# Exploring an antibody interface with a bacterial STAS domain protein

The target is a bacterial STAS domain-containing protein, or possibly one domain of it: MTLRIERISGKGKTRIRLSGEFRSEQVDQVKTEIECGGPRVALDLEEVDLVDVEGIHFLNACKAEGIPILHCSPYIREWMLREQGRPQARTNKRKKGQGSLGE

The binder is an antibody Fv with a heavy chain (HC) and a light chain (LC), starting from: VH: QVQLVQSGAEVKKPGASVKVSCKASGYRALLYNIHWVRQAPGQGLEWMGYIKLYSGNTKYAQNFQDRVTMTRDTSISTAYMELSRLRSDDTAVYYCARARDAKSTSGYFAYWGQGTTVTVSS VL: DIVMSQSPSSLSASVGDRVTITCKSSQSLYNSNNNLNLLAWYQQKPGKSPKLLIYWASNLESGVPDRFSGSGSGTDFTLTISSLQPEDFATYYCQQFYSGYTFGQGTKLEIK

Here is the predicted structure of the unmutated complex.
């Protein structure tokens, strides 16, 4: 509810600007914008104020898939790097008996 | 080209565990969910759960919640399904599958792995 | 849980026949937000992975022959093969994705 998405297209390229708070509940909508944007799409984070951990994981996957992440703040960039070097904790929305990875 | 390639056949004894892999390749593979569906000999298709490759978040079918664990390795775009406390009626072909796109209304499986036969024999 | 029931469980038919397979769900699969029925049809041949035929109840998957068609809404759905070909002898499954992911029990189509 606190995320605005703007698509800026031209010359076969699409830039998707995210404004506000990028959280797990908005990931599906951003995925849809990426698919609509075609093969040359980038995410622009200049106006992103807040990201949660699932948002960070999604951004890392986008980067690994060759989607440029533009205007990433130092805070978000550092968080993305930390999550790349970290064993992922298993998450379970249905509260099954799982362990967490920790340091 | 979207492609799902699974690990080879397994023979297990009751009480053991099995871990099947599914390597996802193709355009932006890490952004998609990998589903697991099994089929016992002569029987229909049974959905087991999914994992989001990018986050590791899972959803399991109720019948499997206590025995299934799904994990992934983003560096090689691979999902894993581990089924523990195996019984003879877990003998089946295990498939991984993926939707065409990420839309919430696209929970149909356009891409399937080749299947992995797991035989549980006493 | 949404239960999917297919009818018939098996049938025999000849090349050239019109074949109809039905699928009934225990709850409506109609999504009013986008006016789509969240149902798919698959074909599976022995020893092979399932193959998607129809999505959103009536949309033909790319590369699937147009003798295949899907219809229905809400709880009642039909897969039709207008003129059966030798390669169409297989087992057919419906699948809902409105809430969870459940398959019908299958319909085996055999050569007469």
């Amino acid at each position: 509810m606190t995320l605005r998405i703007e698509r800026i297209s031209g010359k076969g390229k699409t830039r998707i600007r995210l404004s506000g708070e990028f959280r797990s509940e908005q990931v599906d909508q951003v995925k849809t914008e990426i698919e609509c944007g075609g093969p040359r799409v980038a995410l622009d984070l200049e106006e992103v104020d807040l990201v949660d951990v699932e948002g960070i994981h999604f951004l890392n996957a986008c980067k690994a898939e060759g989607i440029p992440i533009l205007h990433c703040s130092p805070y978000i960039r550092e968080w993305m790097l930390r999550e790349q070097g970290r064993p992922q904790a298993r998450t379970n929305k249905r509260k099954k008996g799982q362990g967490s990875l920790g340091e | 080209q979207v492609q799902l390639v699974q690990s080879g056949a397994e023979v297990k004894k009751p009480g053991a565990s099995v871990k099947v892999s599914c390597k996802a390749s193709g355009y932006r593979a890490l952004l998609y969910n990998i589903h697991w569906v099994r089929q016992a000999p002569g029987q229909g298709l049974e959905w087991m759960g999914y994992i989001k490759l990018y986050s590791g978040n899972t959803k399991y079918a109720q019948n499997f919640q206590d025995r299934v664990t799904m994990t992934r390795d983003t560096s090689i775009s691979t999902a894993y399904m581990e089924l523990s406390r195996l019984r003879s009626d877990d003998t089946a072909v295990y498939y991984c599958a993926r939707a065409r796109d990420a839309k919430s209304t696209s929970g149909y499986f356009a891409y399937w792995g080749q299947g992995t036969t797991v035989t549980v024999s006493s | 849980d949404i239960v999917m029931s297919q009818s018939p469980s098996s049938l025999s038919a000849s090349v050239g026949d019109r074949v109809t397979i039905t699928c009934k769900s225990s709850q409506s699969l109609y999504n009013s937000n986008n006016n789509l029925n969240l149902l798919a049809w698959y074909q599976q041949k022995p020893g092979k992975s399932p193959k998607l035929l129809i999505y959103w109840a009536s949309n033909l998957e790319s590369g699937v022959p147009d003798r295949f068609s899907g219809s229905g809404s809400g709880t009642d759905f039909t897969l039709t093969i207008s003129s059966l070909q030798p390669e169409d002898f297989a087992t057919y499954y419906c699948q809902q994705f409105y809430s969870g992911y459940t398959f019908g029990q299958g319909t085996k189509l055999e050569i007469k």

Numbering runs sequentially along each chain. The target site spans two helical stretches, Val27 to Glu35 and Glu54 to Glu65, which mix charged and hydrophobic side chains. It also includes the Gly38–Pro39 loop, Val41, Ile67 and a loop from Gln88 to Lys95.

All structures and binding outcomes here are computed predictions, not measurements. Each variant is built on and compared with the template, the best design so far.

## HC Arg28→Trp

Would HC Arg28→Trp be worth keeping? No, predicted binding declines sharply.

In CDR-H1, Arg28 hydrogen-bonds to the backbone of target Gly38, rests against Glu65 and Ile67, and bonds to Glu65 through its own backbone. Tryptophan adds packing with target Ile34 and Val41 but loses both bonds. Extra hydrophobic contact seems a poor exchange for arginine's long reach and hydrogen-bond donors.

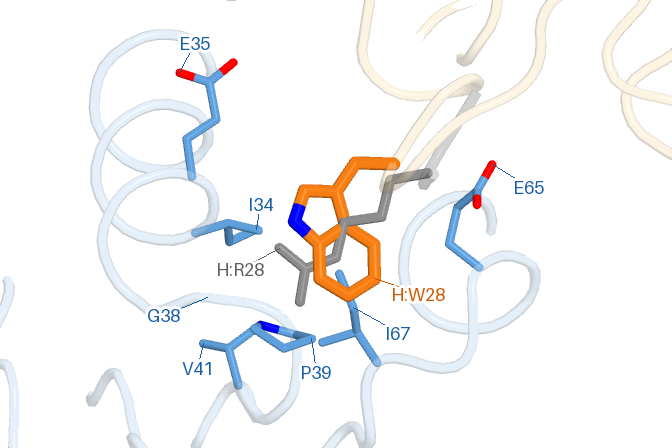
HC Arg28→Trp, with the old side chain gray, the new one orange, and target residues including Ile34, Gly38 and Glu65 blue. Dashes in these pictures mark polar contacts in a single prediction; the discussion ignores those that don't recur across predictions.

## HC Arg28→Lys/Asn33→Asp

Might HC Arg28→Lys/Asn33→Asp bind more poorly? Yes, much poorer binding is expected.

Lysine keeps the charge and the packing against target Glu65 and Ile67, but neither hydrogen bond. HC Asp33 gains a salt bridge to target Lys31, while the shifted pose brings HC Lys52 near that same positive charge. The effects cannot be separated, but charge alone appears insufficient at HC position 28.

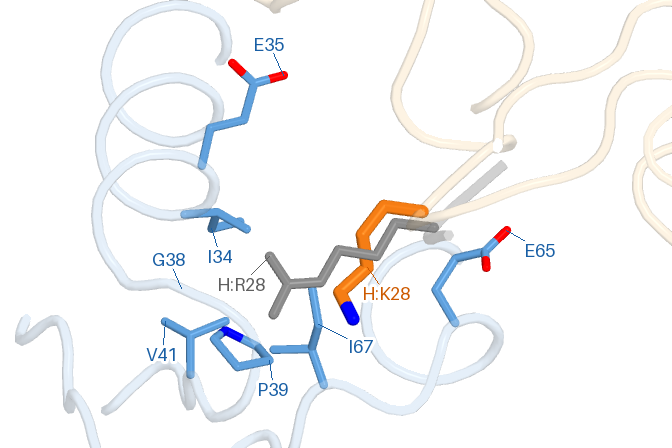
HC Arg28→Lys beside target Gly38, Glu65 and Ile67.

## HC Lys52→His/Ser55→Gln

Will HC Lys52→His/Ser55→Gln let the binder engage more strongly? No, far less strongly, according to the prediction.

In the template's CDR-H2, Lys52 forms a salt bridge with target Glu54, and Ser55 sits against the same glutamate. Histidine, shorter and mostly neutral, probably cannot maintain that bridge, and glutamine may crowd it. The variant cannot be placed reliably, so these remain inferences.

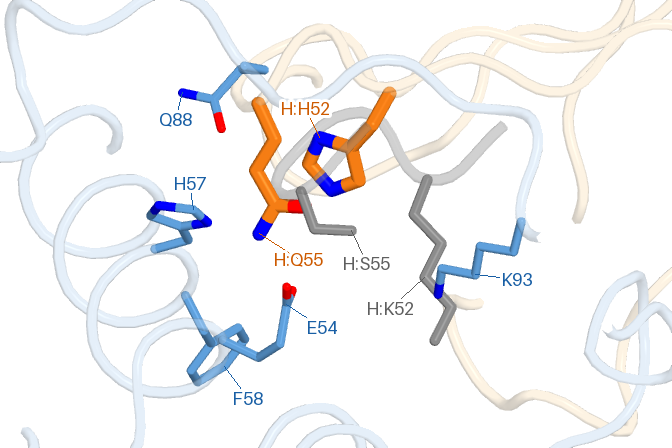
HC Lys52→His/Ser55→Gln near target Glu54, His57 and Phe58.

## HC Thr58→Ala/LC Tyr101→Phe

Does HC Thr58→Ala/LC Tyr101→Phe enhance binding? Yes, predicted binding improves, and this variant becomes the template.

HC Thr58 only grazes target Thr91 and Asn92, and alanine makes no lasting contact. LC position 101, in CDR-L3, has no consistent target contact with either ring. Both substitutions remove a hydroxyl, but the contacts do not explain the gain, and neither can be credited alone.

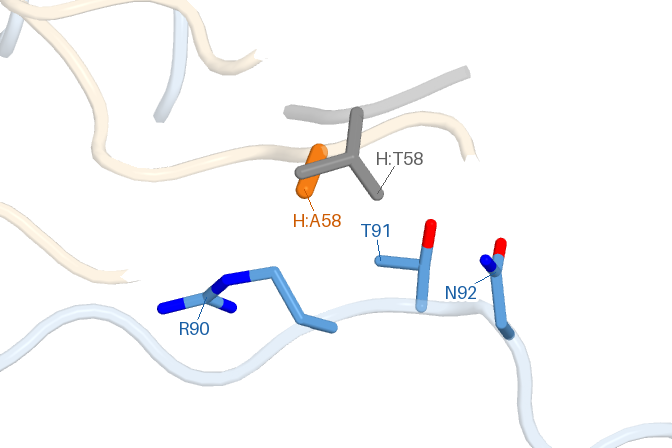
HC Thr58→Ala near target Arg90, Thr91 and Asn92.

## HC Arg28→Trp/Ala29→Ser

Does HC Arg28→Trp/Ala29→Ser weaken the interaction? Yes, the modelled interaction weakens greatly.

In this template, HC Arg28 bonds to the backbones of target Ile34 and Gly38, while the backbone of HC Ala29 bonds to target Glu65. No dependable binding geometry emerges for the variant. Tryptophan is the likely cause, given its earlier result alone, though serine may contribute.

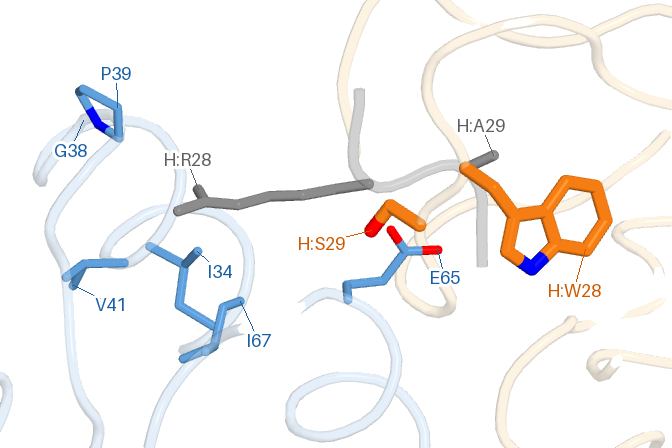
HC Arg28→Trp/Ala29→Ser overlaid on the template's pose, near target Ile34, Gly38 and Glu65.

## HC Tyr27→Arg/Leu30→Phe

After HC Tyr27→Arg/Leu30→Phe, how well does the antibody bind? About as well as before, by prediction, so the template stays.

HC position 27 trades contact with target Pro39 for a hydrogen bond to the Gly38 backbone. HC Phe30 spreads across target Phe58, Ala61, Cys62, Glu65 and Ile67. However, the pose shifts, HC positions 29 and 30 lose their backbone bonds to Glu65, and HC Arg28 leaves Glu65 and Ile67 while gaining a bond to the Pro39 backbone. Gains and losses plausibly cancel.

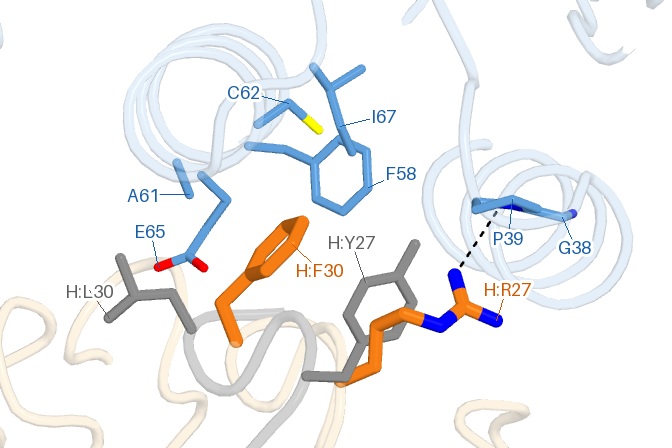
HC Tyr27→Arg/Leu30→Phe with target Gly38, Pro39, Phe58 and Glu65.

## HC Arg28→Asp/Tyr32→Lys

If HC Arg28→Asp/Tyr32→Lys were adopted, would it be worth keeping? No, computed binding falls steeply.

Aspartate's side chain cannot donate the hydrogen bonds that HC Arg28 makes, and it would bring negative charge near target Glu65. HC Tyr32 hydrogen-bonds to target Glu35; lysine could in principle pair with that residue, but the variant's pose is too uncertain to tell.

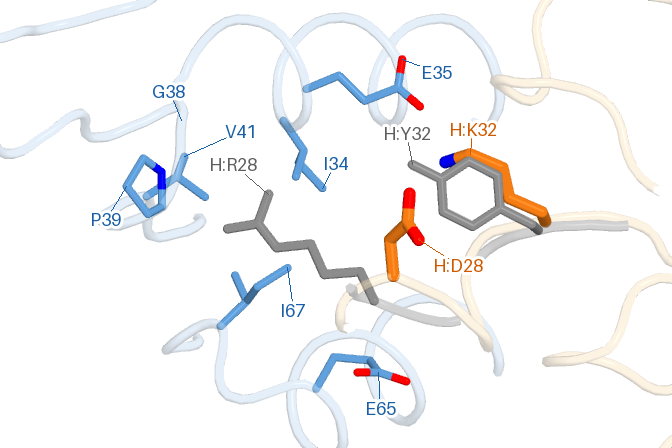
HC Arg28→Asp/Tyr32→Lys overlaid on the template's pose, near target Glu35, Gly38 and Glu65.

## HC Asn57→Tyr/Ala58→Ser

Might HC Asn57→Tyr/Ala58→Ser be expected to bind more poorly? Yes, poorer binding is predicted.

HC Asn57 hydrogen-bonds to target Glu54, whereas the bulkier tyrosine merely brushes Asn92. HC Ser58 makes only glancing contact with target Thr91 and Asn92. New contacts from HC Tyr60 and Val68 to target Lys93 apparently fail to compensate, although neither substitution is tested alone.

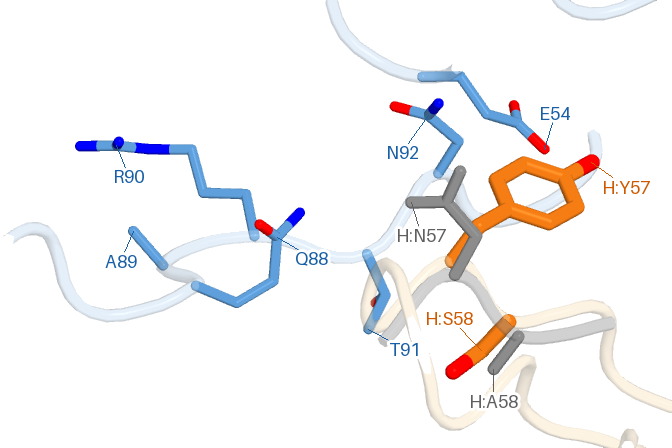
HC Asn57→Tyr/Ala58→Ser near target Glu54, Thr91 and Asn92.

## HC Asn33→Asp/Asp101→Thr

Will HC Asn33→Asp/Asp101→Thr let the binder engage more strongly? Yes, stronger binding is predicted, and both substitutions join the template.

Asp101 in CDR-H3 sits close to target Glu35, putting two negative charges together. Neutral threonine only skims that glutamate as the pose adjusts. HC Asp33, like the asparagine before it, hardly touches target Lys31, so the earlier salt bridge does not recur. Relief of repulsion is a plausible explanation, though the gain belongs to the pair.

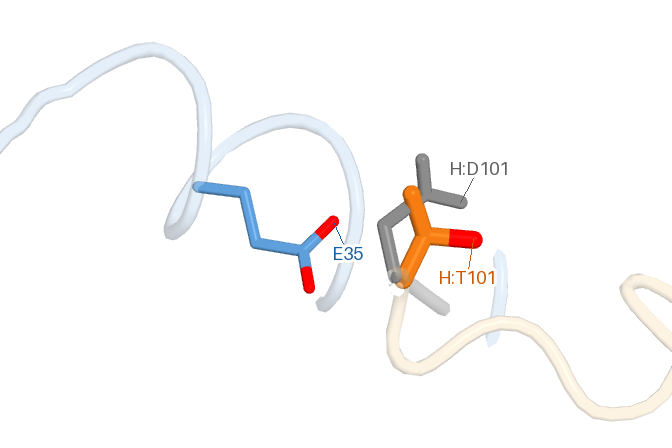
HC Asp101→Thr beside target Glu35.

## HC Arg28→Leu/Ser55→Asn

Does HC Arg28→Leu/Ser55→Asn enhance binding? No, it reduces predicted binding.

Leucine nestles against target Ile34 and Ile67, but its side chain cannot bond to Gly38. HC Asn55 gains a hydrogen bond to target Glu54, yet in the shifted pose HC Lys52 and Tyr54 lose their polar links to it, and Lys52 approaches the like-charged target Lys31. Losses at either patch could be responsible.

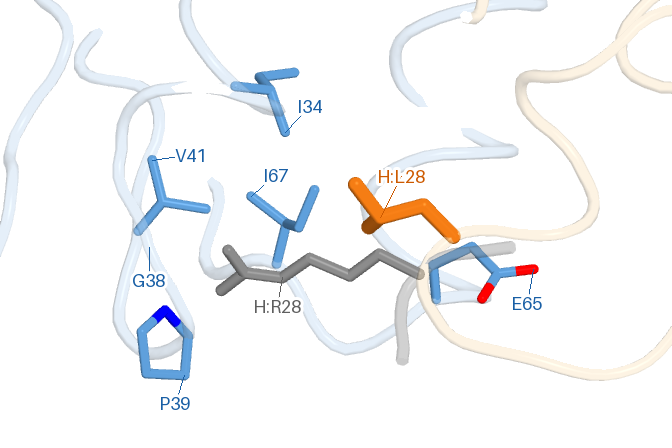
HC Arg28→Leu among target Ile34, Gly38, Glu65 and Ile67.

## HC Arg28→Ser/Thr105→Glu

Does HC Arg28→Ser/Thr105→Glu weaken the interaction? Yes, it is predicted to weaken severely.

Serine is probably too short to span target Gly38, Glu65 and Ile67 as arginine does. In CDR-H3, Thr105 lightly touches target Asp28, which a glutamate could repel. The variant has no trustworthy pose against which to check either idea.

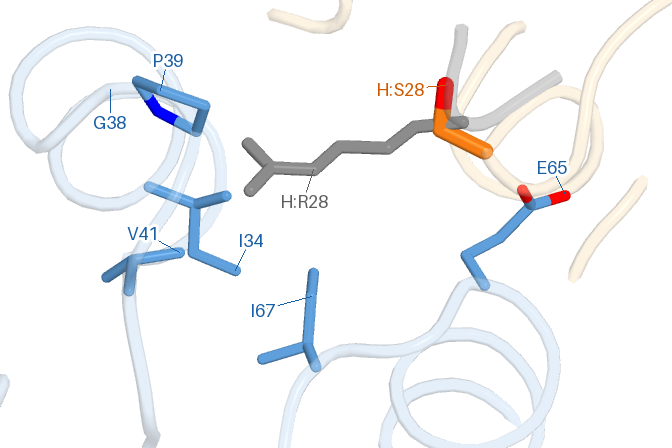
HC Arg28→Ser overlaid on the template's pose, near target Gly38, Glu65 and Ile67.

## HC Ala29→Val

After HC Ala29→Val, how well does the antibody bind? It is expected to bind better, and valine enters the template.

Both residues bond to target Glu65 through their backbone. The pose shifts, however: HC Arg28 gains a bond to the backbone of target Pro39, while HC Tyr54 loses contact with Ala61 and HC Asn57 loses its bond to Glu54. Branched valine may act indirectly, by favoring a CDR-H1 shape that presents the arginine better.

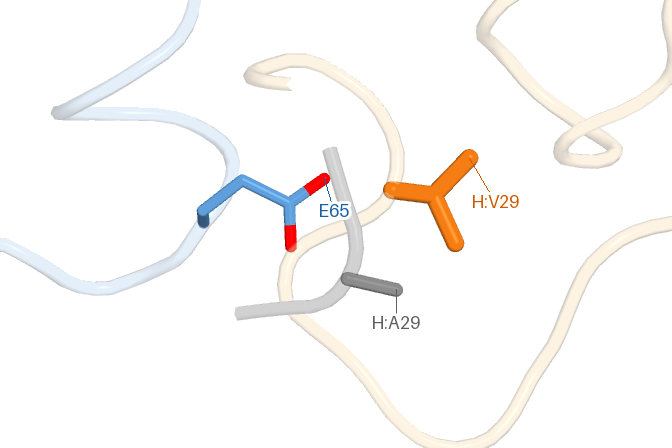
HC Ala29→Val beside target Glu65.

## LC Asn34→Lys

Would LC Asn34→Lys be worth adopting? Not especially; predicted binding barely changes, and the template is retained.

Neither residue at this CDR-L1 position makes sustained contact with the target. Although the pose moves, the added charge appears to find no partner.

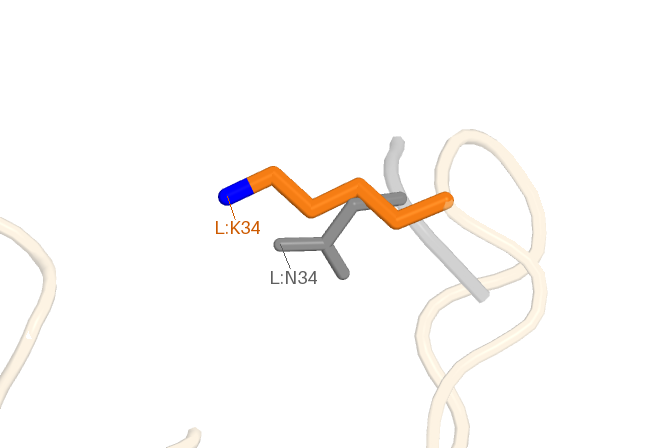
LC Asn34→Lys, with no target residue close enough to draw.

## HC Ser55→Asn/Thr101→Arg

Might HC Ser55→Asn/Thr101→Arg bind more poorly? No, similar binding is expected, and the pair is not carried forward.

HC Asn55 again bonds to target Glu54 and lies against His57, while HC Lys52 and Tyr54 again lose their links to Glu54. HC Leu31 and Asn57 gain bonds to target Lys31 and Arg90 respectively, perhaps balancing the exchange. HC Arg101 scarcely reaches target Glu35 and forms no salt bridge.

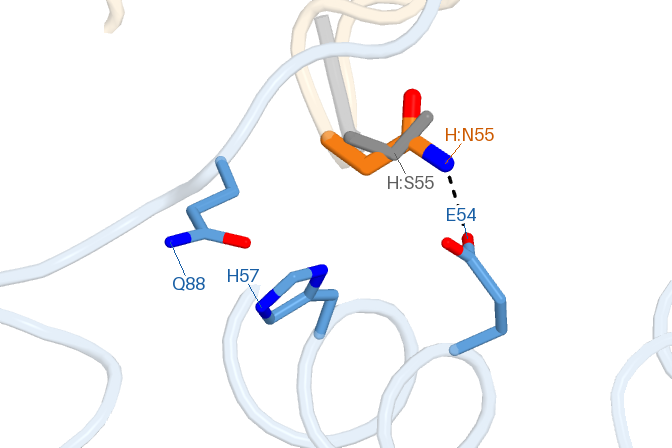
HC Ser55→Asn near target Glu54, His57 and Gln88.

## HC Tyr32→Arg/Ala102→Tyr

Will HC Tyr32→Arg/Ala102→Tyr let the binder engage more strongly? No, modelled binding is far weaker.

Arginine loses the hydrogen bond from HC Tyr32 to target Glu35 and finds no stable replacement, despite its complementary charge. HC Tyr102 lies against target Lys31 and Glu35 but loses the backbone bond to Lys31. As the pose shifts, HC Lys52 switches from target Glu54 to Asp28, and HC Arg28 releases Pro39. The added bulk may displace several useful contacts at once.

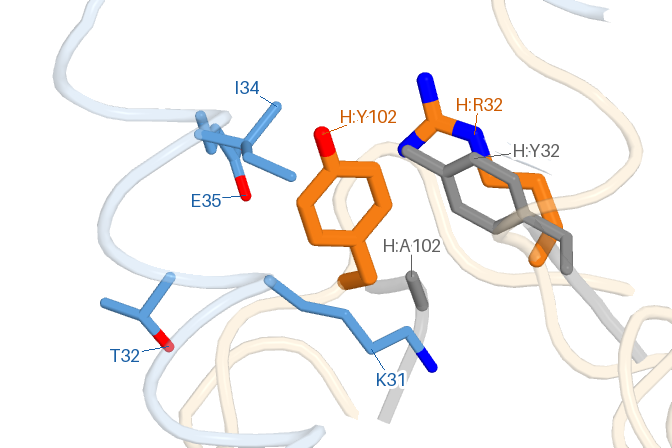
HC Tyr32→Arg/Ala102→Tyr near target Lys31, Thr32, Ile34 and Glu35.

## The resulting design

The best design carries HC Ala29→Val/Asn33→Asp/Thr58→Ala/Asp101→Thr and LC Tyr101→Phe. It is predicted to bind far better than the starting antibody, with a confidently modelled interface.

Its sequence is: VH: QVQLVQSGAEVKKPGASVKVSCKASGYRVLLYDIHWVRQAPGQGLEWMGYIKLYSGNAKYAQNFQDRVTMTRDTSISTAYMELSRLRSDDTAVYYCARARTAKSTSGYFAYWGQGTTVTVSS VL: DIVMSQSPSSLSASVGDRVTITCKSSQSLYNSNNNLNLLAWYQQKPGKSPKLLIYWASNLESGVPDRFSGSGSGTDFTLTISSLQPEDFATYYCQQFYSGFTFGQGTKLEIK

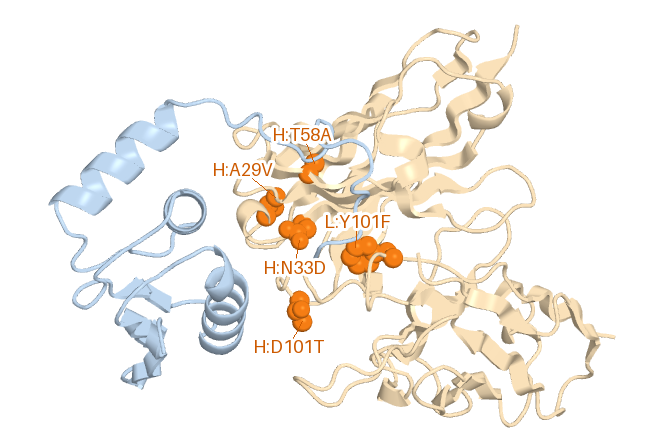
The whole final complex, with the target pale blue, the binder pale orange and the side chains that differ from the start as orange spheres.

## What this target wants

The predictions favor an interface carried by the heavy chain. In CDR-H1, they favor arginine at position 28, donating hydrogen bonds to the backbones of target Gly38 and Pro39. Every variant replacing it fares worse, although only tryptophan is tested alone. Valine is preferred to alanine at HC position 29. The backbones of HC positions 29 and 30 hold target Glu65, while hydrophobic HC Leu30 and Leu31 cover the patch around target Phe58, Ala61 and Cys62.

At target Glu54, the favored arrangement is a positive HC Lys52 plus HC Tyr54, which offers both a hydrogen bond and aromatic packing. At target Glu35, it is HC Tyr32, a small HC Ala102 and no negative charge at HC position 101. These preferences rest on the modelled contacts and on paired substitutions, so they are less certain.

The predictions argue against trading established hydrogen bonds for bulk, placing acidic side chains beside the target's own, or assuming that a positive charge will help simply because a glutamate is nearby.